Scientist: How does a binder grip a surface where greasy side chains and exposed backbone lie among charged residues? That is the problem at this site on a transcriptional regulator from Bacteroidota.

The target sequence is: MEKDTTIAEEVLCKSRILAIKDTSDILCGKWKIFILGTLLVTGKMRFMELLHTIDGIGKKMLSKELHDLELNGLIHRTEIKTKPITVEYQLSKQGKTLSKLIEEMITWGSQYRKDLLNLHEKKMNTEI

The starting nanobody is: EVQLVESGGGLVQAGGSLRLSCVASGITLSTIGNAWYRQPPGNERDWVATILSSGTYYADSVKGRFTVSRDNAKNTLYLQMNSLEPEDTATYYCWDFDSDIWGQGTLVTVSS

Folding the sequences together gives this model.
Amino acid sequence: MEKDTTIAEEVLCKSRILAIKDTSDILCGKWKIFILGTLLVTGKMRFMELLHTIDGIGKKMLSKELHDLELNGLIHRTEIKTKPITVEYQLSKQGKTLSKLIEEMITWGSQYRKDLLNLHEKKMNTEI
Amino acid sequence: EVQLVESGGGLVQAGGSLRLSCVASGITLSTIGNAWYRQPPGNERDWVATILSSGTYYADSVKGRFTVSRDNAKNTLYLQMNSLEPEDTATYYCWDFDSDIWGQGTLVTVSS
Repeated sequence: MEKDTTIAEEVLCKSRILAIKDTSDILCGKWKIFILGTLLVTGKMRFMELLHTIDGIGKKMLSKELHDLELNGLIHRTEIKTKPITVEYQLSKQGKTLSKLIEEMITWGSQYRKDLLNLHEKKMNTEI
Repeated sequence: EVQLVESGGGLVQAGGSLRLSCVASGITLSTIGNAWYRQPPGNERDWVATILSSGTYYADSVKGRFTVSRDNAKNTLYLQMNSLEPEDTATYYCWDFDSDIWGQGTLVTVSS
């Protein structure tokens, strides 16, 4: 009875850890979360808009990251019949399910940055 | 049945202010987020501002001048536009992220 419960609890714990790994494998890299967060905030963006909004990313890397995100079903790529042809990106239905995760990352990251700035100010103030 | 209706556009002098409203009917405005876009005459639609649960976000060209807000009791999204410039001349649209529905737009003309 208790051994069966303990084994079930261990399996559940490993399952939770594997779920974190699955999430990390899909979202890993320097840029994927940045791209998803940008699309969450703006809704839709053209390739050149993304390139200019995400500081430091190159065209080849952005193209690769967008392709990976599309293959994982997290974004939609749409060709718009303009001259020249324009490509637009937005979160898919599946990608929109990440909204709460991304917003929690924003909240946590913003608070972390504030804490670092306060620590820096305290160090400067204690210099005397 | 389901629609977003923008209002509050018009002609304003440079340096002036306008407040746009977007009223949703047939749906409740998204808990994910809502945004304002604009389309200048003869140009593509550009992102302006977004409100999410985490906060408000702005295009660089409007930061410090525009403020997005939402009144859930009135099911209405707002855009307060201050210190308007001729470059702000555009048709302004609201967008609901969850339903992927656009309004019909309201024209803002900023004269020099």

Colleague: It has to cover the nonpolar parts while finding partners for polar groups that lose their water. Every binding outcome here comes from a prediction, as does every structure, and nothing is measured. Numbering runs sequentially along each chain, without an antibody scheme. The target presents a helix ending in L40, V41 and T42, then a loop carrying G43, K44 and R46. Nearby are the helical residues K96, S99 and E103.

Scientist: What does S to A at position 54, in the binder's CDR2, do?

Colleague: The mutant scores below the starting design, which remains our reference, the best design so far. S54 rests against the target's E103 and hydrogen-bonds to it through both side chain and backbone. Alanine has no hydroxyl to offer that carboxylate. This is a likely cost, though the mutant has no reliable pose to confirm it.

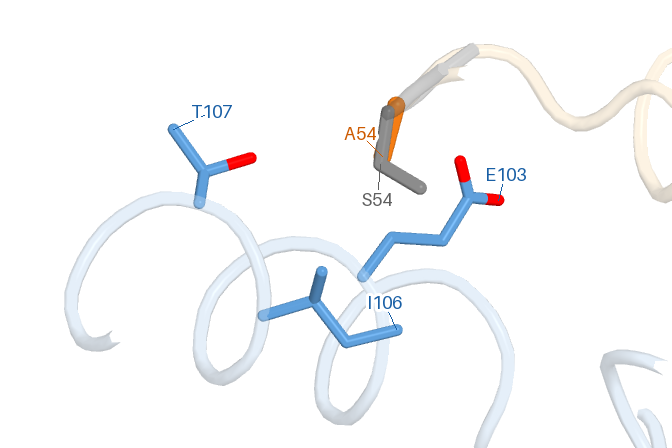
S to A at position 54, with the old side chain gray, the new one orange, and target residues E103, I106 and T107 blue. The close-ups each come from a single predicted structure, whose polar contacts are dashed; a bond that most other predictions lack is treated as absent in the text.

Scientist: And F to Y at position 97, in CDR3?

Colleague: That is predicted to bind better, and it becomes the reference. Tyrosine keeps phenylalanine's contact with the target's L40 and its backbone hydrogen bond to K96, while adding hydrogen bonds to the target backbone at L40, V41 and G43. The hydroxyl plausibly satisfies polar groups left free where the helix ends. The binder's D100 also gains a salt bridge to the target's K44 and a hydrogen bond to Q90.

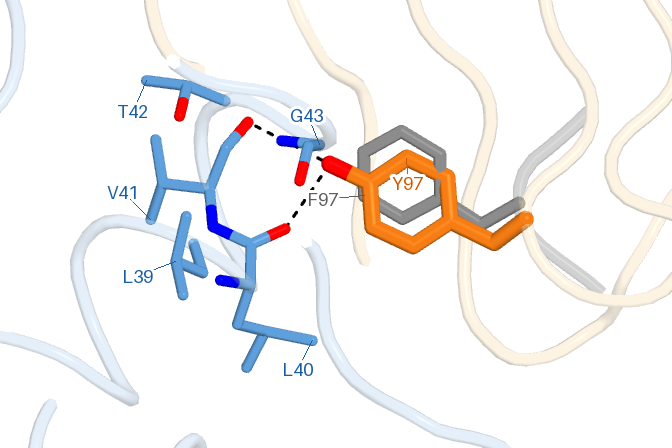
F to Y at position 97, beside target residues L39 through G43.

Scientist: How does T to I at position 50, in CDR2, fare?

Colleague: It scores far below the reference. T50 lies against the target's V41 and hydrogen-bonds to its backbone. Isoleucine is similarly branched, but larger and unable to make that bond. Either difference could matter, and the mutant cannot be placed with confidence.

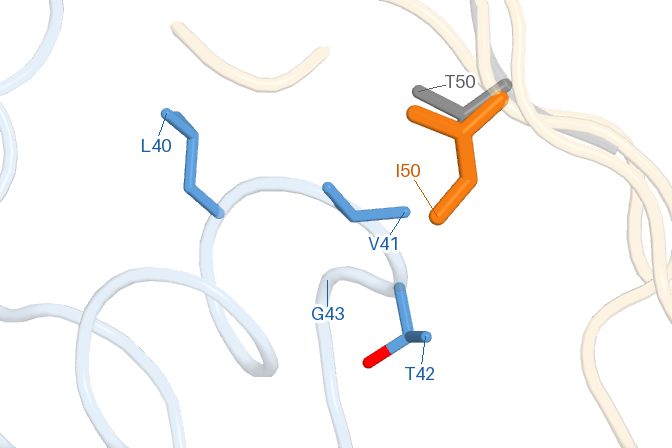
T to I at position 50, laid onto the reference pose near target residues L40 through G43.

Scientist: What about Y to W at position 97?

Colleague: Predicted binding is worse, so Y97 stays. Tryptophan keeps the contact with the target's L40 and the backbone bond to K96, but loses the hydrogen bonds to L40, V41 and G43. The binder's L52 and W102 also lose contact with the target's V41 and K44, respectively. A larger ring apparently cannot replace a well-placed hydroxyl.

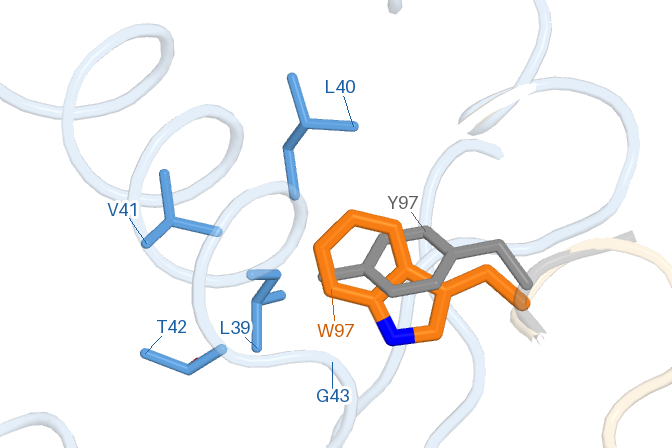
Y to W at position 97, with target residues L39 through G43.

Scientist: In CDR1, what comes of I to F at position 32?

Colleague: This mutant scores above the reference and replaces it, so F32 and Y97 both carry forward. I32 only grazes the target's L40, K96, S99 and E103, whereas phenylalanine settles against L40, K96 and S99. The ring seems to fill space that isoleucine cannot reach.

Charged contacts shift too. The binder's D98 gains a salt bridge to the target's K96. Framework residues E44 and D46 lose their contacts with the target's R46, and D46 no longer sits near the target's like-charged E49.

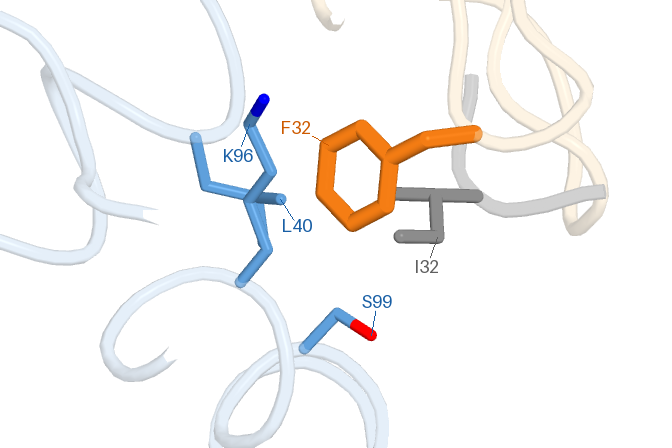
I to F at position 32, with target residues L40, K96 and S99.

Scientist: What happens with D to Q at position 100, in CDR3?

Colleague: It is predicted to bind far worse. D100 forms a salt bridge with the target's K44, and neutral glutamine trades that for a hydrogen bond to Q90. The binder's W47 gains a bond to the target's V41 backbone, but the binder's D46 again approaches the target's E49. The lost charge pair and the added repulsion may both contribute.

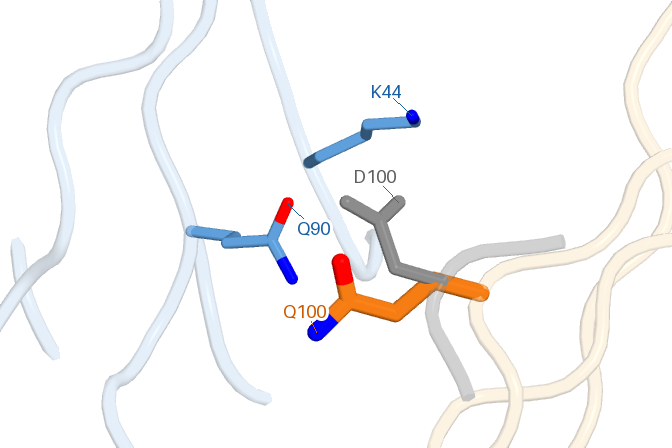
D to Q at position 100, near target residues K44 and Q90.

Scientist: And Y to A at position 97?

Colleague: That scores far below the reference. In the current reference, Y97 lies against the target's G43 and hydrogen-bonds to the backbone of L40 and G43. Alanine removes both ring and hydroxyl, and no dependable pose emerges, which suggests that this side chain helps anchor the binder.

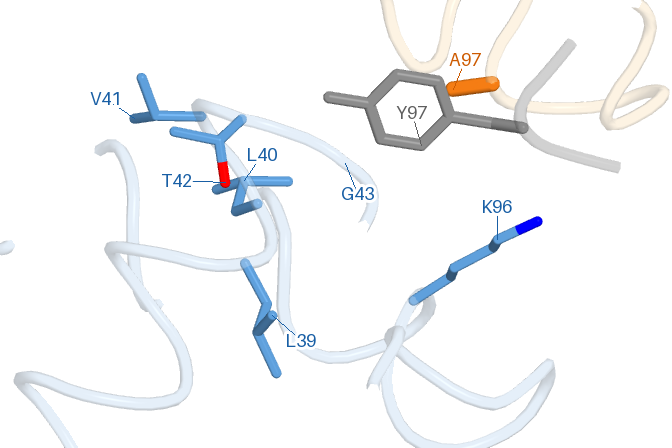
Y to A at position 97, with target residues L39 through G43 and K96.

Scientist: How about L to N at position 52, in CDR2?

Colleague: Predicted binding is much worse. L52 makes a nonpolar contact with the target's L40, which polar asparagine hardly reaches. The binder's Y97 also loses its bond to the L40 backbone. The framework contacts with the target's R46 return, along with the repulsion near E49. Poorer cover for L40 is a likely part of the cost.

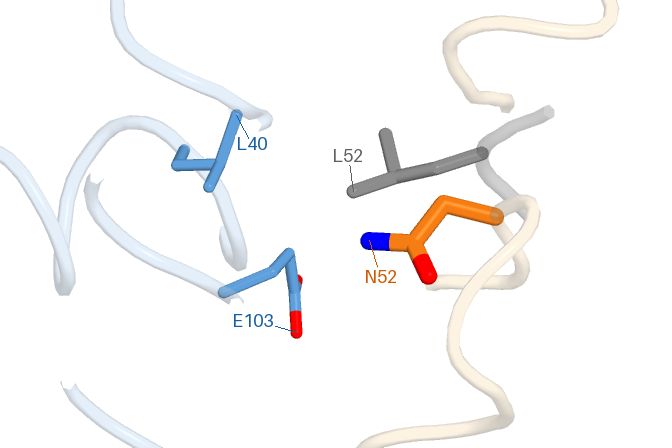
L to N at position 52, beside target residues L40 and E103.

Scientist: What does Y to R at position 97 give?

Colleague: A mutant that scores far below the reference. Arginine can donate hydrogen bonds, as tyrosine does to the target backbone, but it is flexible and brings positive charge near the target's K96. Without a trustworthy pose, those explanations remain guesses.

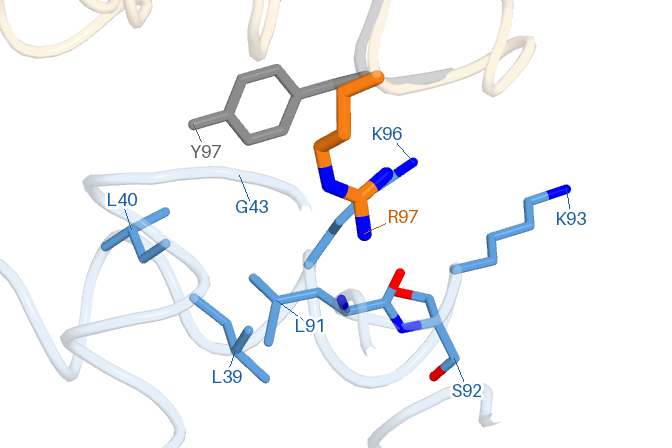
Y to R at position 97, laid onto the reference pose among target residues including L40, G43, K93 and K96.

Scientist: And Y to M at position 97?

Colleague: It is predicted to bind far worse. Methionine touches the target's L40 and keeps the backbone bond to K96, but the bonds to L40 and G43 disappear. Elsewhere, the binder's F32, S54 and W95 lose contacts with the target's L40, E103 and K44, respectively. New contacts from the binder's W47, L52 and S53 do not appear to compensate, so nonpolar bulk alone seems insufficient here.

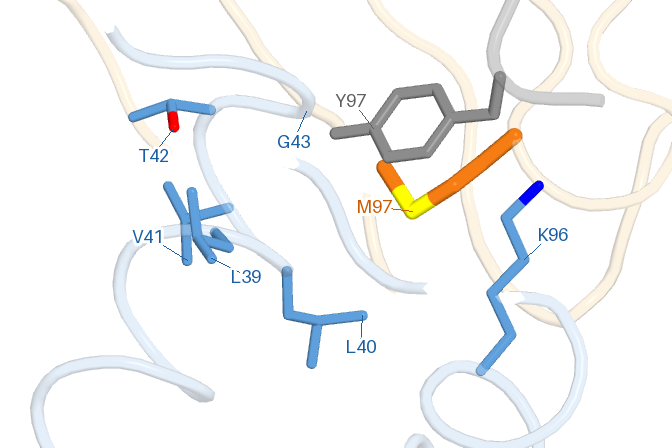
Y to M at position 97, alongside target residues L39 through G43 and K96.

Scientist: Where does D to E at position 100 land?

Colleague: It scores far below the reference, despite keeping the charge. The longer glutamate leaves the target's K44, hydrogen-bonds to Q90 and pairs with K96, while the binder's D98 loses its own bridge to K96. Taken with the glutamine mutant, this suggests that aspartate's length matters because it lets each acid pair with a separate lysine.

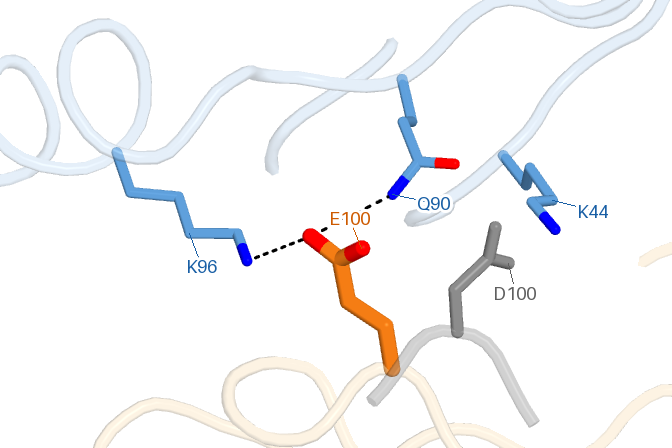
D to E at position 100, with target residues K44, Q90 and K96.

Scientist: What is the effect of T to P at position 50?

Colleague: Predicted binding is far worse, and the pose is uncertain. Like isoleucine, proline lacks the hydroxyl that threonine offers the target's V41 backbone. It also removes a backbone NH and may distort the binder's strand.

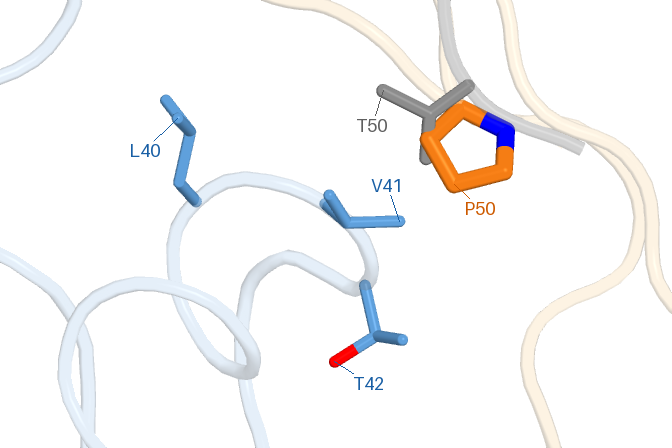
T to P at position 50, laid onto the reference pose beside target residues L40, V41 and T42.

Scientist: And F to L at position 32?

Colleague: The mutant scores far below the reference. Leucine still meets the target's K96 but no longer rests against L40 or S99, and the binder's D98 loses its salt bridge. The binder gains hydrogen bonds from S53 and S54 to the target's E103, and a contact between Y97 and the target's L40. Still, leucine, like isoleucine, seems too small for this space.

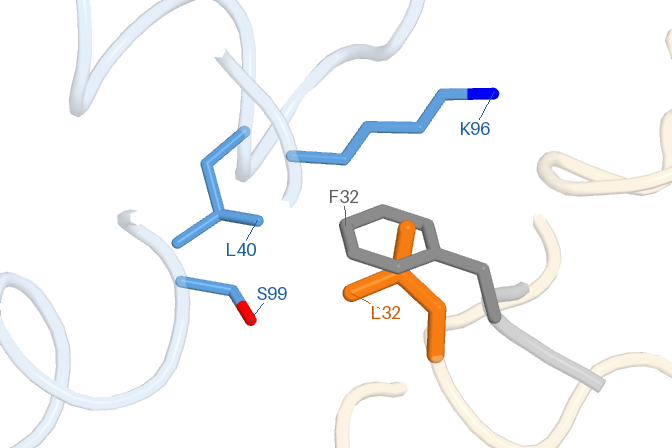
F to L at position 32, near target residues L40, K96 and S99.

Scientist: What about L to F at position 52?

Colleague: It is predicted to bind much worse. Phenylalanine keeps leucine's contact with the target's L40 and adds V41, while the binder's Y97 gains a bond to the V41 backbone. The contacts do not explain this result.

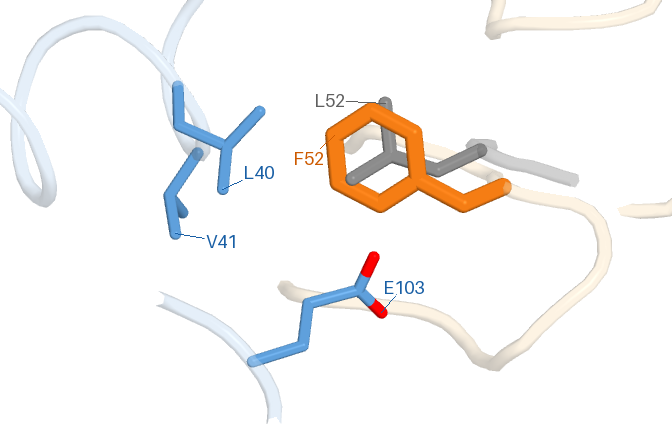
L to F at position 52, with target residues L40, V41 and E103.

Scientist: How does F to Y at position 32 compare?

Colleague: It scores far below the reference. The ring still lies against the target's L40 and S99, but K96 loses both the ring contact and its salt bridge with the binder's D98. The binder's D46 also returns near the target's E49. The added hydroxyl may be hard to accommodate in this space.

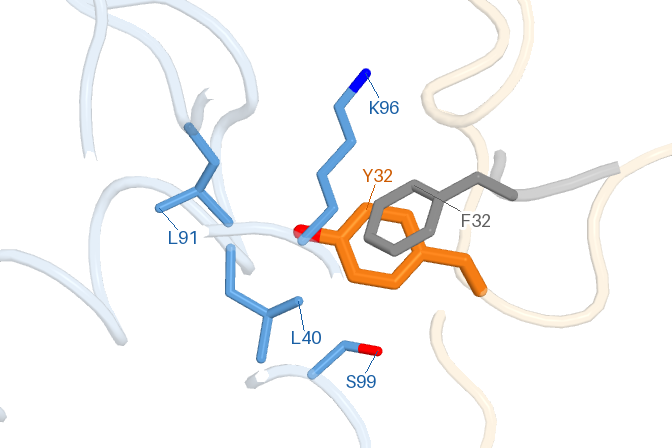
F to Y at position 32, among target residues L40, L91, K96 and S99.

Scientist: And Y to W at position 57, in CDR2?

Colleague: It scores about level with the reference, so Y57 stays. Tryptophan keeps the contact with the target's V41 and also reaches I106, and the binder's Y97 gains a bond to the V41 backbone. The position seems to tolerate a larger ring without benefiting from it.

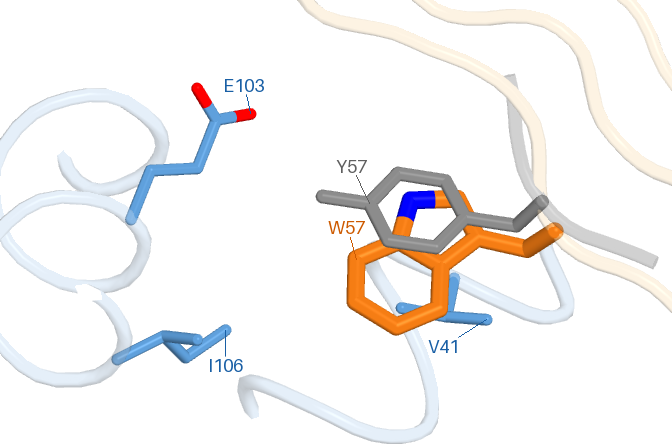
Y to W at position 57, beside target residues V41, E103 and I106.

Scientist: Which design comes out best overall?

Colleague: The one combining F to Y at position 97 with I to F at position 32. It is predicted to bind far better than the start, with moderate confidence in the modelled interface.

Its sequence is: EVQLVESGGGLVQAGGSLRLSCVASGITLSTFGNAWYRQPPGNERDWVATILSSGTYYADSVKGRFTVSRDNAKNTLYLQMNSLEPEDTATYYCWDYDSDIWGQGTLVTVSS

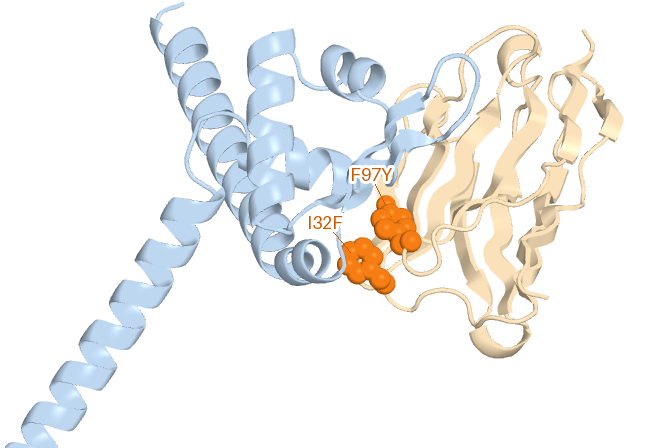
The whole final complex, with the target pale blue, the binder pale orange, and the changed side chains F32 and Y97 as orange spheres.

Scientist: So what does this target want from a binder?

Colleague: The predictions favor nonpolar cover for the target's L40 and V41, together with hydrogen bonds to the backbone where that helix ends. On the binder, that means tyrosine at 97 and threonine at 50 for the backbone, and phenylalanine at 32 and leucine at 52 for L40. Either tyrosine or tryptophan at 57 covers V41. Around this center, they favor serine at 54 for the target's E103 and aspartate at 100 for its K44. The binder's D98 pairs with the target's K96, and the binder's Y37, R45, W47 and W95 also make contacts, though no mutation tests these residues.

The changes they disfavor are removing the hydroxyl at 50, 54 or 97, lengthening the side chain at 100, putting asparagine or phenylalanine at 52, and shrinking the side chain at 32 or adding a hydroxyl to it. The same hydroxyl that improves predicted binding at 97 worsens it at 32, so polar groups are best placed where the target offers them a partner.